The target was AriR, a two-component-system connector protein from Enterobacter: MSKAMTQQTYNFEALHDKGLAEHFLNAGRHLNGEAEVLGSAIRCILLTGDNLSNKEIILQLIHALEITEEPEACDVIRNTLEIVVGFTRDDI

The starting binder was an antibody Fv: VH: EVQLQQSGAELVRPGASVKLSCTTSGFPITEFHIHWVKQRPEQGLEWIGRLTRRLGSKKYDPKFQGKATITVDTSSNTAYLHLSSLTSEDTAVYYCDGSGGLPTLRYWGPGTSVTVSS VL: DIVMTQSPSSLTVTTGEKVTMTCKSSQSLFKAFLLKNSLTWYQQKPGQSPKLLIYWASNRASGVPDRFTGSGSGTDFTLSISGVQAEDLAVYYCQNSRRSPYTFGAGTKLELK

Predicted starting complex, target first:
């Protein structure tokens, strides 16, 4: 899947944080599961009509961790969360 | 290269206990979620239980509560499945599988055959 | 417990054919919000351990050929093999990964004519 098709498939064009989007697109197959999780978080936020931000993505991922029993899925969600947190730091 | 190795075949009497081992090479056992799976001839696969990575939490299928116990010895890089009060229904191949995340890292051991006969 | 029902129990095919097998769960495997479906497919060749084939219903594991396609949602899932090869002779199992116990289907045996 091309970078352009991946960005459209997972709604990465809706992200304000272009560095975050590019990080996942450049990782390719190394972050396939994490890209899908991020895409799901974006979709959930957009469907509820909430403002899409890295902070809202973090809240969705935390909720996903709370309700996910499968430990392998938790690993992928936790890795996604750590990446998004890394791009969300307050520079002030 | 990560590989899982399992202990050799076991022939045991009813009522006895057995301890099956699963050793990793090339990577610490504590960095895997360790699952144990039973396979009887012609009956497919049954999930027994798992221990989450870094000596986290254990969970078992209720059918194996009291039958099976999962432990890890970090010094020997080995996970164990303890089976107690063996009966003929425990005759099976037992697999360990280790995972560090669903998408890319899941390794199955070669299995250990356990035969329970009087 | 989530009951996993696979069909057919066996298939006999010629190399190059497309095959389709199904897996049905007694409860939805769809996870709210972030994950699609917690359904895993495994391949077990004769005399070997199971091997991860598909995770989350449709994602191919690393090294799995493009001819393998997982699809479906909720309670109804499909594994398809386009252009079956001799090395694809195996039993294919689905597994519920949503809630413990993480139950398996009974398997579909793929045989070559």

The site on AriR was mostly helical. It combined acidic residues (E36, E69, E70, E72, D75) with nonpolar ones such as V37, A64, P71 and V76. Binder residues carry the prefix H: for the heavy chain or L: for the light chain, numbered sequentially along each, and target residues have no prefix. All structures and binding outcomes here were computed, not measured.

## Round 1: H:R53K

H:R53, in CDR-H2, formed a salt bridge with D75. Compared with the starting design, the binder carrying H:R53K showed no real change in predicted affinity. The lysine lay against D75 and kept the bridge, suggesting that either positive side chain could serve. The replacement was not kept.

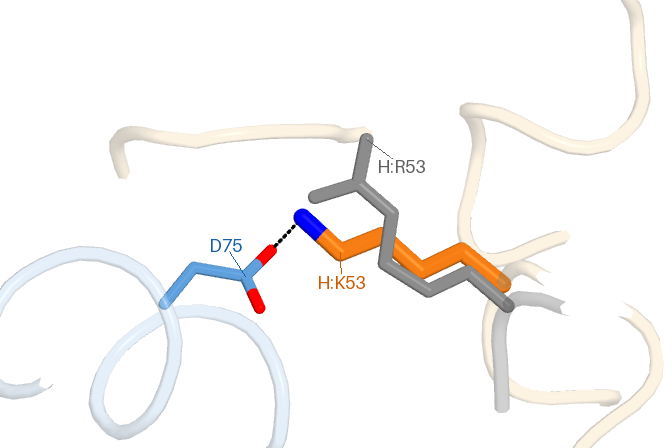
H:R53K beside D75, with the old side chain in gray, the new one in orange and the target in blue. Each close-up shows one of several predicted models, with close polar atoms joined by dashes; a bond that most other predictions lack is treated as absent in the text.

## Round 2: L:Y55D

The framework residue L:Y55 only grazed N32 and G33. The L:Y55D variant was predicted to bind less strongly than the starting design. It could not be placed reliably on the target, so contacts offered no explanation. Losing the ring, or adding negative charge near an acidic site, may have hurt.

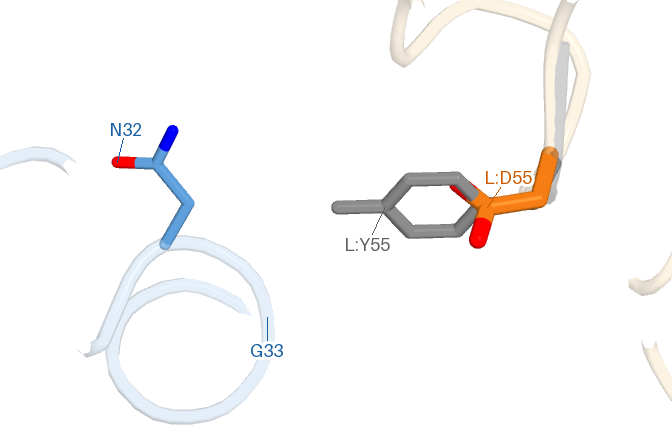
L:Y55D near N32 and G33, with the variant overlaid on the earlier design's pose.

## Round 3: H:R53S + L:Y55Q

This pair replaced the arginine that bridged to D75 and the tyrosine beside N32 and G33. With both replacements, the binder was expected to bind less tightly than the starting design. No dependable pose emerged. A charge and a ring had gone together, and either loss could have been responsible.

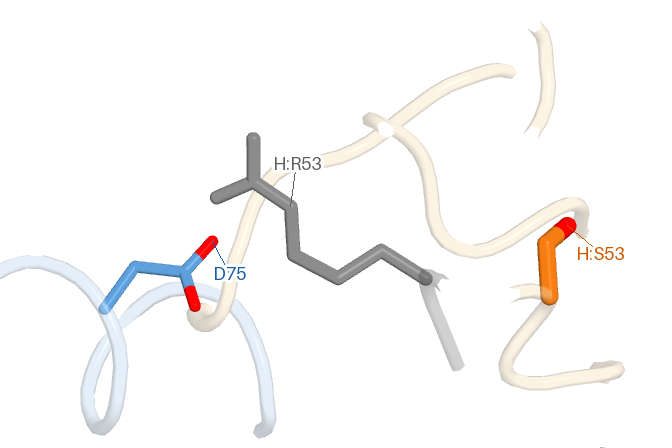
H:R53S near D75, with the variant overlaid on the earlier design's pose.

## Round 4: L:Y55F

Phenylalanine removed just the hydroxyl from L:Y55, the residue brushing N32 and G33. Set against the starting design, the variant was predicted to be a roughly equivalent binder. L:F55 made no persistent target contact. Together with round 2, this suggested that the ring mattered more than the hydroxyl, perhaps by supporting nearby binder loops. The starting design was retained.

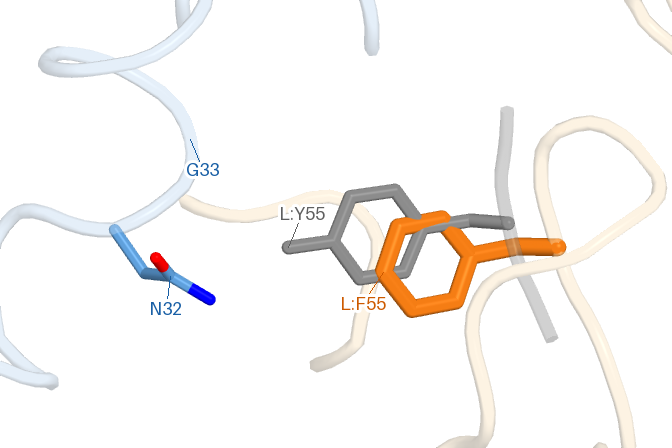
L:Y55F with target residues N32 and G33.

## Round 5: H:R53L + L:Y102M

H:R53 paired with D75, while L:Y102, in CDR-L3, hydrogen-bonded to E69. With leucine and methionine in their places, predicted binding was reduced relative to the starting design. The modelled pose was uncertain. Nonpolar side chains make poor partners for carboxylates, a plausible cause, although the two effects could not be separated.

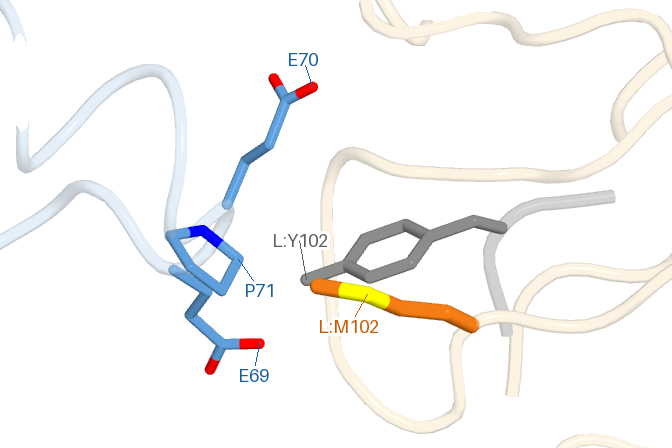
L:Y102M with target residues E69, E70 and P71.

## Round 6: H:R50K

H:R50, in CDR-H2, made marginal contact with E69 and P71. Carrying H:R50K, the binder was hardly different in predicted affinity from the starting design. The lysine rested on P71, and L:F33 gained contact with V37. Conserving the charge may have made the exchange tolerable, but it was not carried forward.

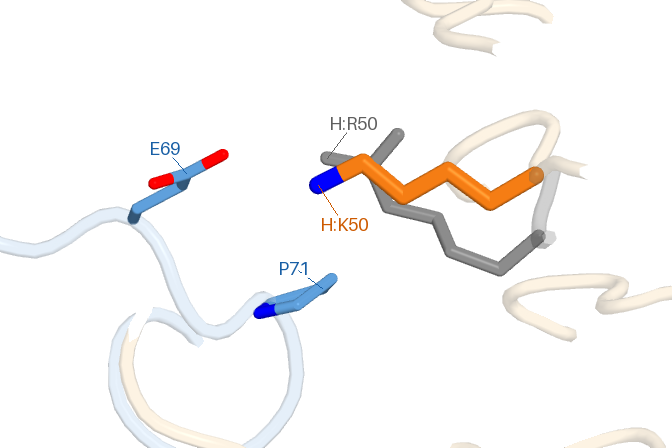
H:R50K with target residues E69 and P71.

## Round 7: H:S99T + H:R106Y

Both CDR-H3 residues engaged E72, H:S99 through packing and a hydrogen bond, and H:R106 through a salt bridge. Compared with the starting design, the double variant showed essentially unchanged computed affinity.

Threonine preserved the serine's interactions, whereas tyrosine hardly reached E72. That glutamate also lost its packing with H:H33 and its hydrogen bond to H:H35, while L:K31 gained contact with T68. The contacts did not readily explain why these losses cost so little. Neither replacement was kept.

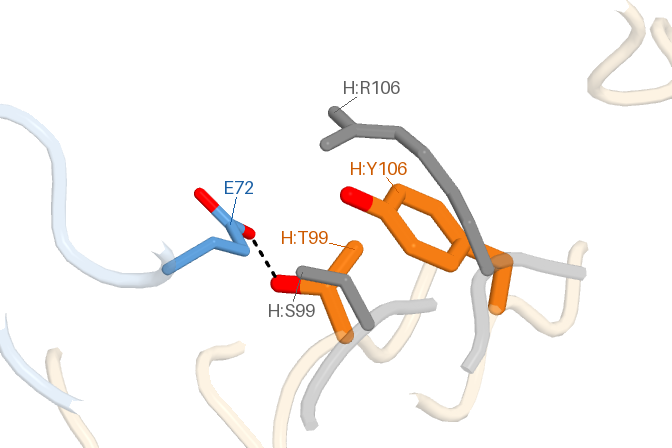
H:S99T + H:R106Y around target residue E72.

## Round 8: L:L34I

L:L34, in CDR-L1, lay against A64 and had a backbone hydrogen bond with S40. The L:L34I variant was predicted to bind about as strongly as the starting design. Isoleucine touched I77 instead, while L:K31 gained T68 and L:F33 gained L61. The loop seemed to trade one set of contacts for a comparable one, and the starting design remained the best design so far.

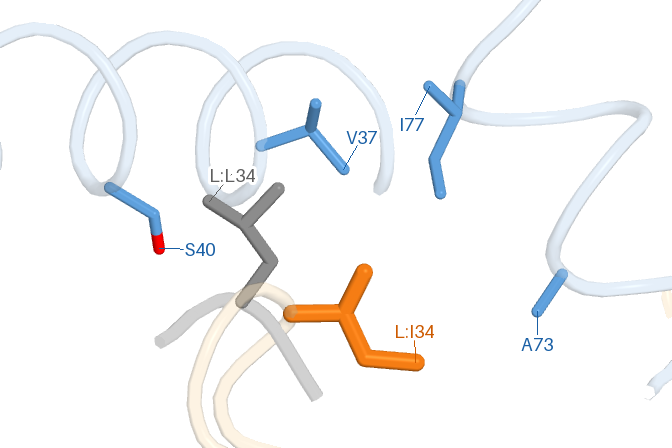
L:L34I with V37, S40, A73 and I77, the old binder overlaid on the new pose.

## Round 9: H:L102Y + L:R99K

H:L102, in CDR-H3, had no lasting contact with the target, and L:R99, in CDR-L3, only skimmed E69. With H:L102Y + L:R99K, the binder was expected to bind more tightly than the starting design.

The tyrosine packed against G33 and V76 and hydrogen-bonded to E36. The lysine still only skimmed E69, and H:R50 settled onto P71. A ring covering nonpolar surface while its hydroxyl reached a carboxylate offered a plausible explanation, though this round isolated neither replacement. Both were carried forward in the new best design so far.

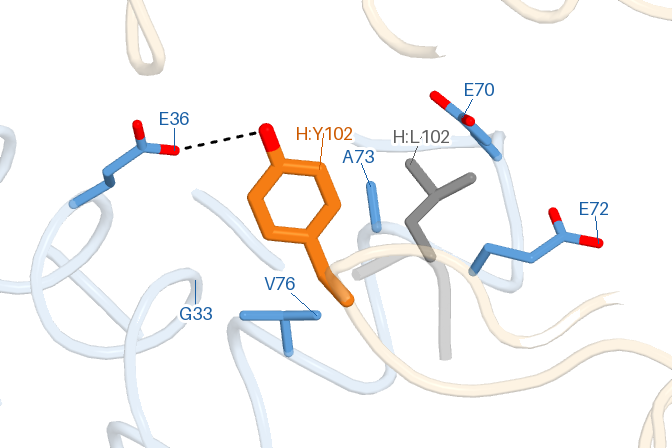
H:L102Y with target residues G33, E36, E70, E72, A73 and V76.

## Round 10: H:G101Y

H:G101, in CDR-H3, hydrogen-bonded to D75 through its backbone. Set against the round 9 design, the H:G101Y variant was predicted to be a weaker binder. No reliable pose was found. A bulky ring may have crowded the interface, or the loop may have needed a backbone shape that glycine adopts easily.

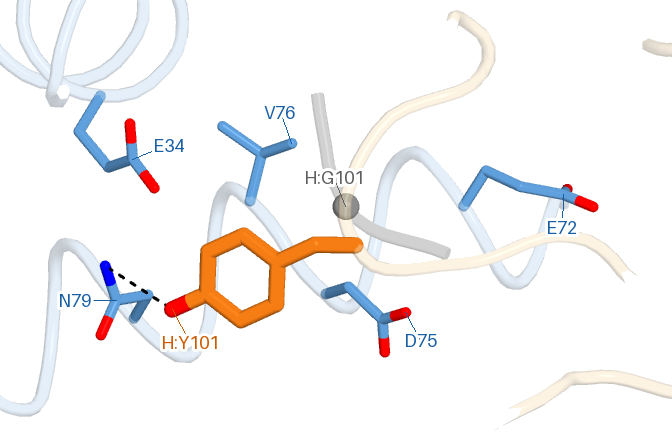
H:G101Y with target residues E34, E72, D75, V76 and N79.

## Round 11: H:R50M

In the best design so far, H:R50 rested on P71. With H:R50M applied, predicted binding to the target was reduced. Methionine still touched P71, but H:H33 lost its hydrogen bond to the P71 backbone, and H:K59 exchanged its salt bridge with E69 for a hydrogen bond to that residue's backbone. Since lysine had been tolerated earlier, positive charge here seemed to supply something that packing alone did not.

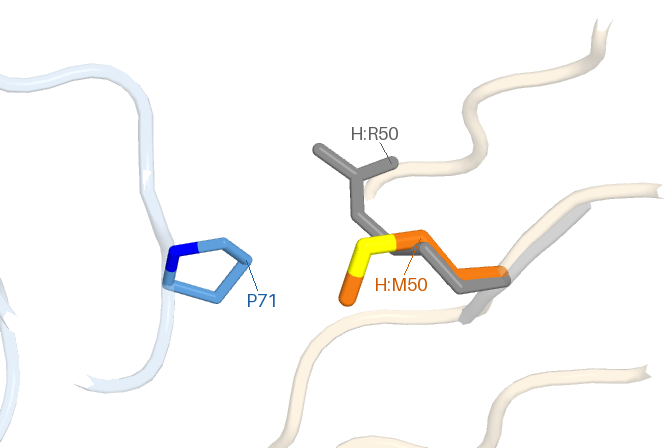
H:R50M with target residue P71.

## Round 12: L:S97Y

L:S97, in CDR-L3, touched E70 and hydrogen-bonded to it. Carrying L:S97Y, the binder was predicted to be far stronger than the round 9 design.

The tyrosine spanned E70 and E72 and hydrogen-bonded to E72. Around it, H:T104 gained contact with E72, L:K31 met E70, and L:Y102 bonded to the E69 backbone. In exchange, H:H35 lost its hydrogen bond to E72, and H:H33 lost its bond to the P71 backbone and its packing against D75. The larger side chain probably filled space that serine had left open while still offering a hydroxyl. This variant became the best design so far.

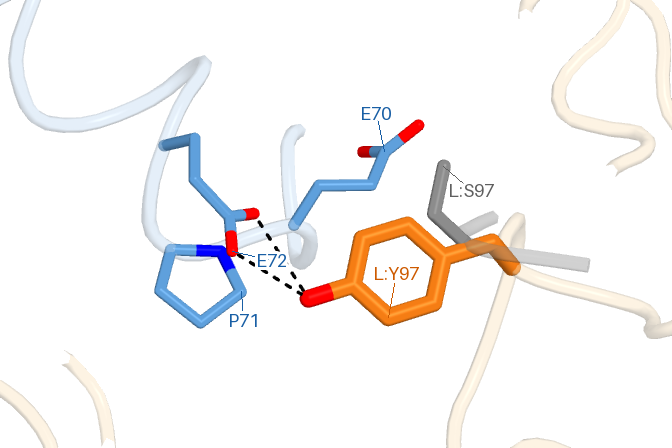
L:S97Y with target residues E70, P71 and E72.

## Round 13: H:H33F

H:H33, in CDR-H1, sat against P71 and E72 and hydrogen-bonded to D75. Compared with the round 12 design, the binder carrying H:H33F showed a large loss of predicted affinity. Its placement on the target was uncertain. Phenylalanine kept a flat ring but lacked histidine's nitrogens, so it may have left D75 facing a nonpolar surface in place of a hydrogen-bond donor.

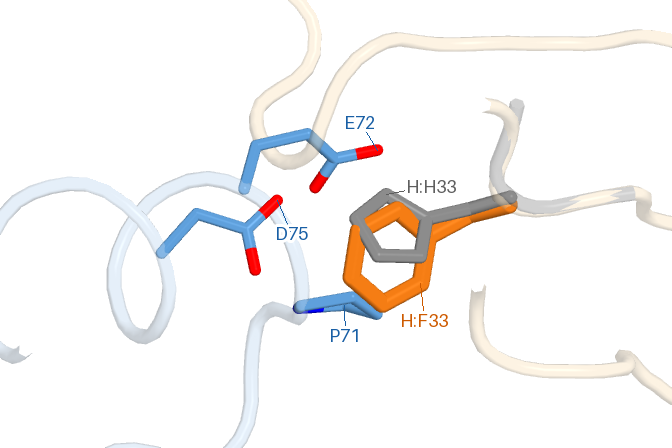
H:H33F near P71, E72 and D75, with the variant overlaid on the earlier design's pose.

## Round 14: L:K99R

L:K99, introduced in round 9, now lay against E69, and this replacement restored the original arginine. The L:K99R variant was predicted to bind more strongly than the round 12 design. Arginine kept the packing and added a salt bridge to E69, probably helped by its longer reach and broad guanidinium group. In hindsight, this pointed to H:L102Y as the source of the round 9 gain, although the surroundings had since changed. The arginine was carried forward.

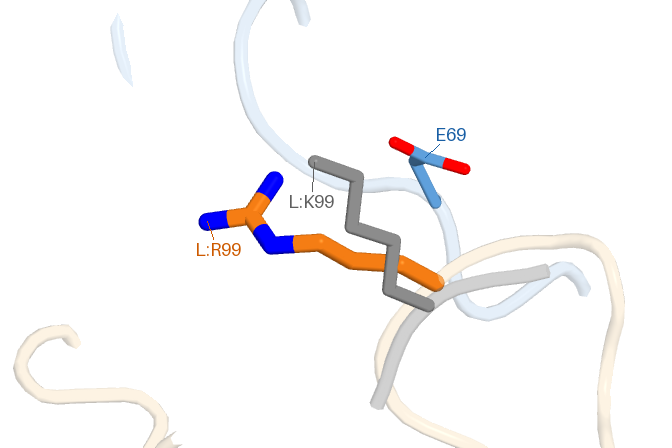
L:K99R with target residue E69.

## Round 15: L:R98K + L:R99K

In CDR-L3, L:R98 formed a salt bridge with E70, and L:R99 with E69. With lysine at both positions, the binder was expected to bind less tightly than the round 14 design.

Both bridges disappeared, and each lysine merely brushed E69. L:K31 also lost its hold on T68, and L:S38 its packing against E70. Charge alone was apparently insufficient here. Lysine at L:99 had already compared poorly with arginine, so the separate cost of L:R98K remained unknown.

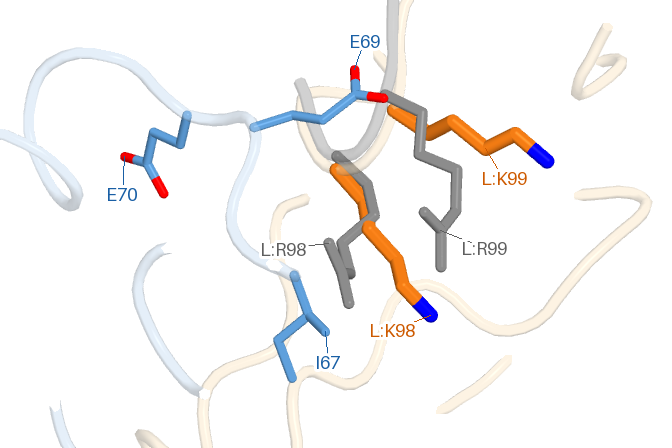
L:R98K + L:R99K with target residues I67, E69 and E70.

## The final design and what the predictions favored

The round 14 design was the best overall: VH: EVQLQQSGAELVRPGASVKLSCTTSGFPITEFHIHWVKQRPEQGLEWIGRLTRRLGSKKYDPKFQGKATITVDTSSNTAYLHLSSLTSEDTAVYYCDGSGGYPTLRYWGPGTSVTVSS VL: DIVMTQSPSSLTVTTGEKVTMTCKSSQSLFKAFLLKNSLTWYQQKPGQSPKLLIYWASNRASGVPDRFTGSGSGTDFTLSISGVQAEDLAVYYCQNYRRSPYTFGAGTKLELK

It differed from the start only by H:L102Y + L:S97Y and was predicted to bind far more strongly, with a confidently modelled interface.

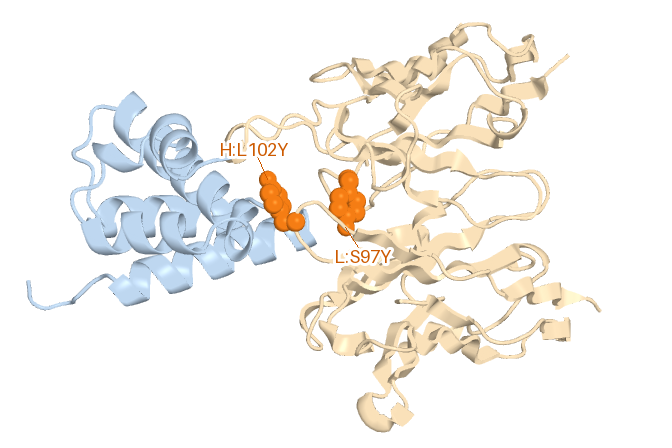
The final complex, with AriR in pale blue, the binder in pale orange and the side chains that differ from the start as orange spheres.

The predictions favored a binder that met AriR's acidic residues with positive charges and hydrogen-bond donors. E69 paired with H:K59 and L:R99, E70 with L:K31 and L:R98, E72 with H:R106, and E36 with L:K36. Tyrosine suited positions where a ring could pack while its hydroxyl reached a glutamate: L:97 along E70 to E72, and H:102 across G33, E36 and V76. H:H33 supplied a polar ring for D75. L:F33, never itself varied, covered the nonpolar patch around V37, A41, A64 and I77.

The predictions argued most strongly against phenylalanine at H:33. They also disfavored a bulky ring in place of H:G101, an uncharged methionine at H:50, an acid in place of the ring at L:55, and lysine in place of L:R99. Conservative replacements at H:50, H:53, L:34 and L:55 were tolerated but brought no predicted gain. The favored side chains were those that added packing and a polar bond together while preserving positive charge near the acidic site.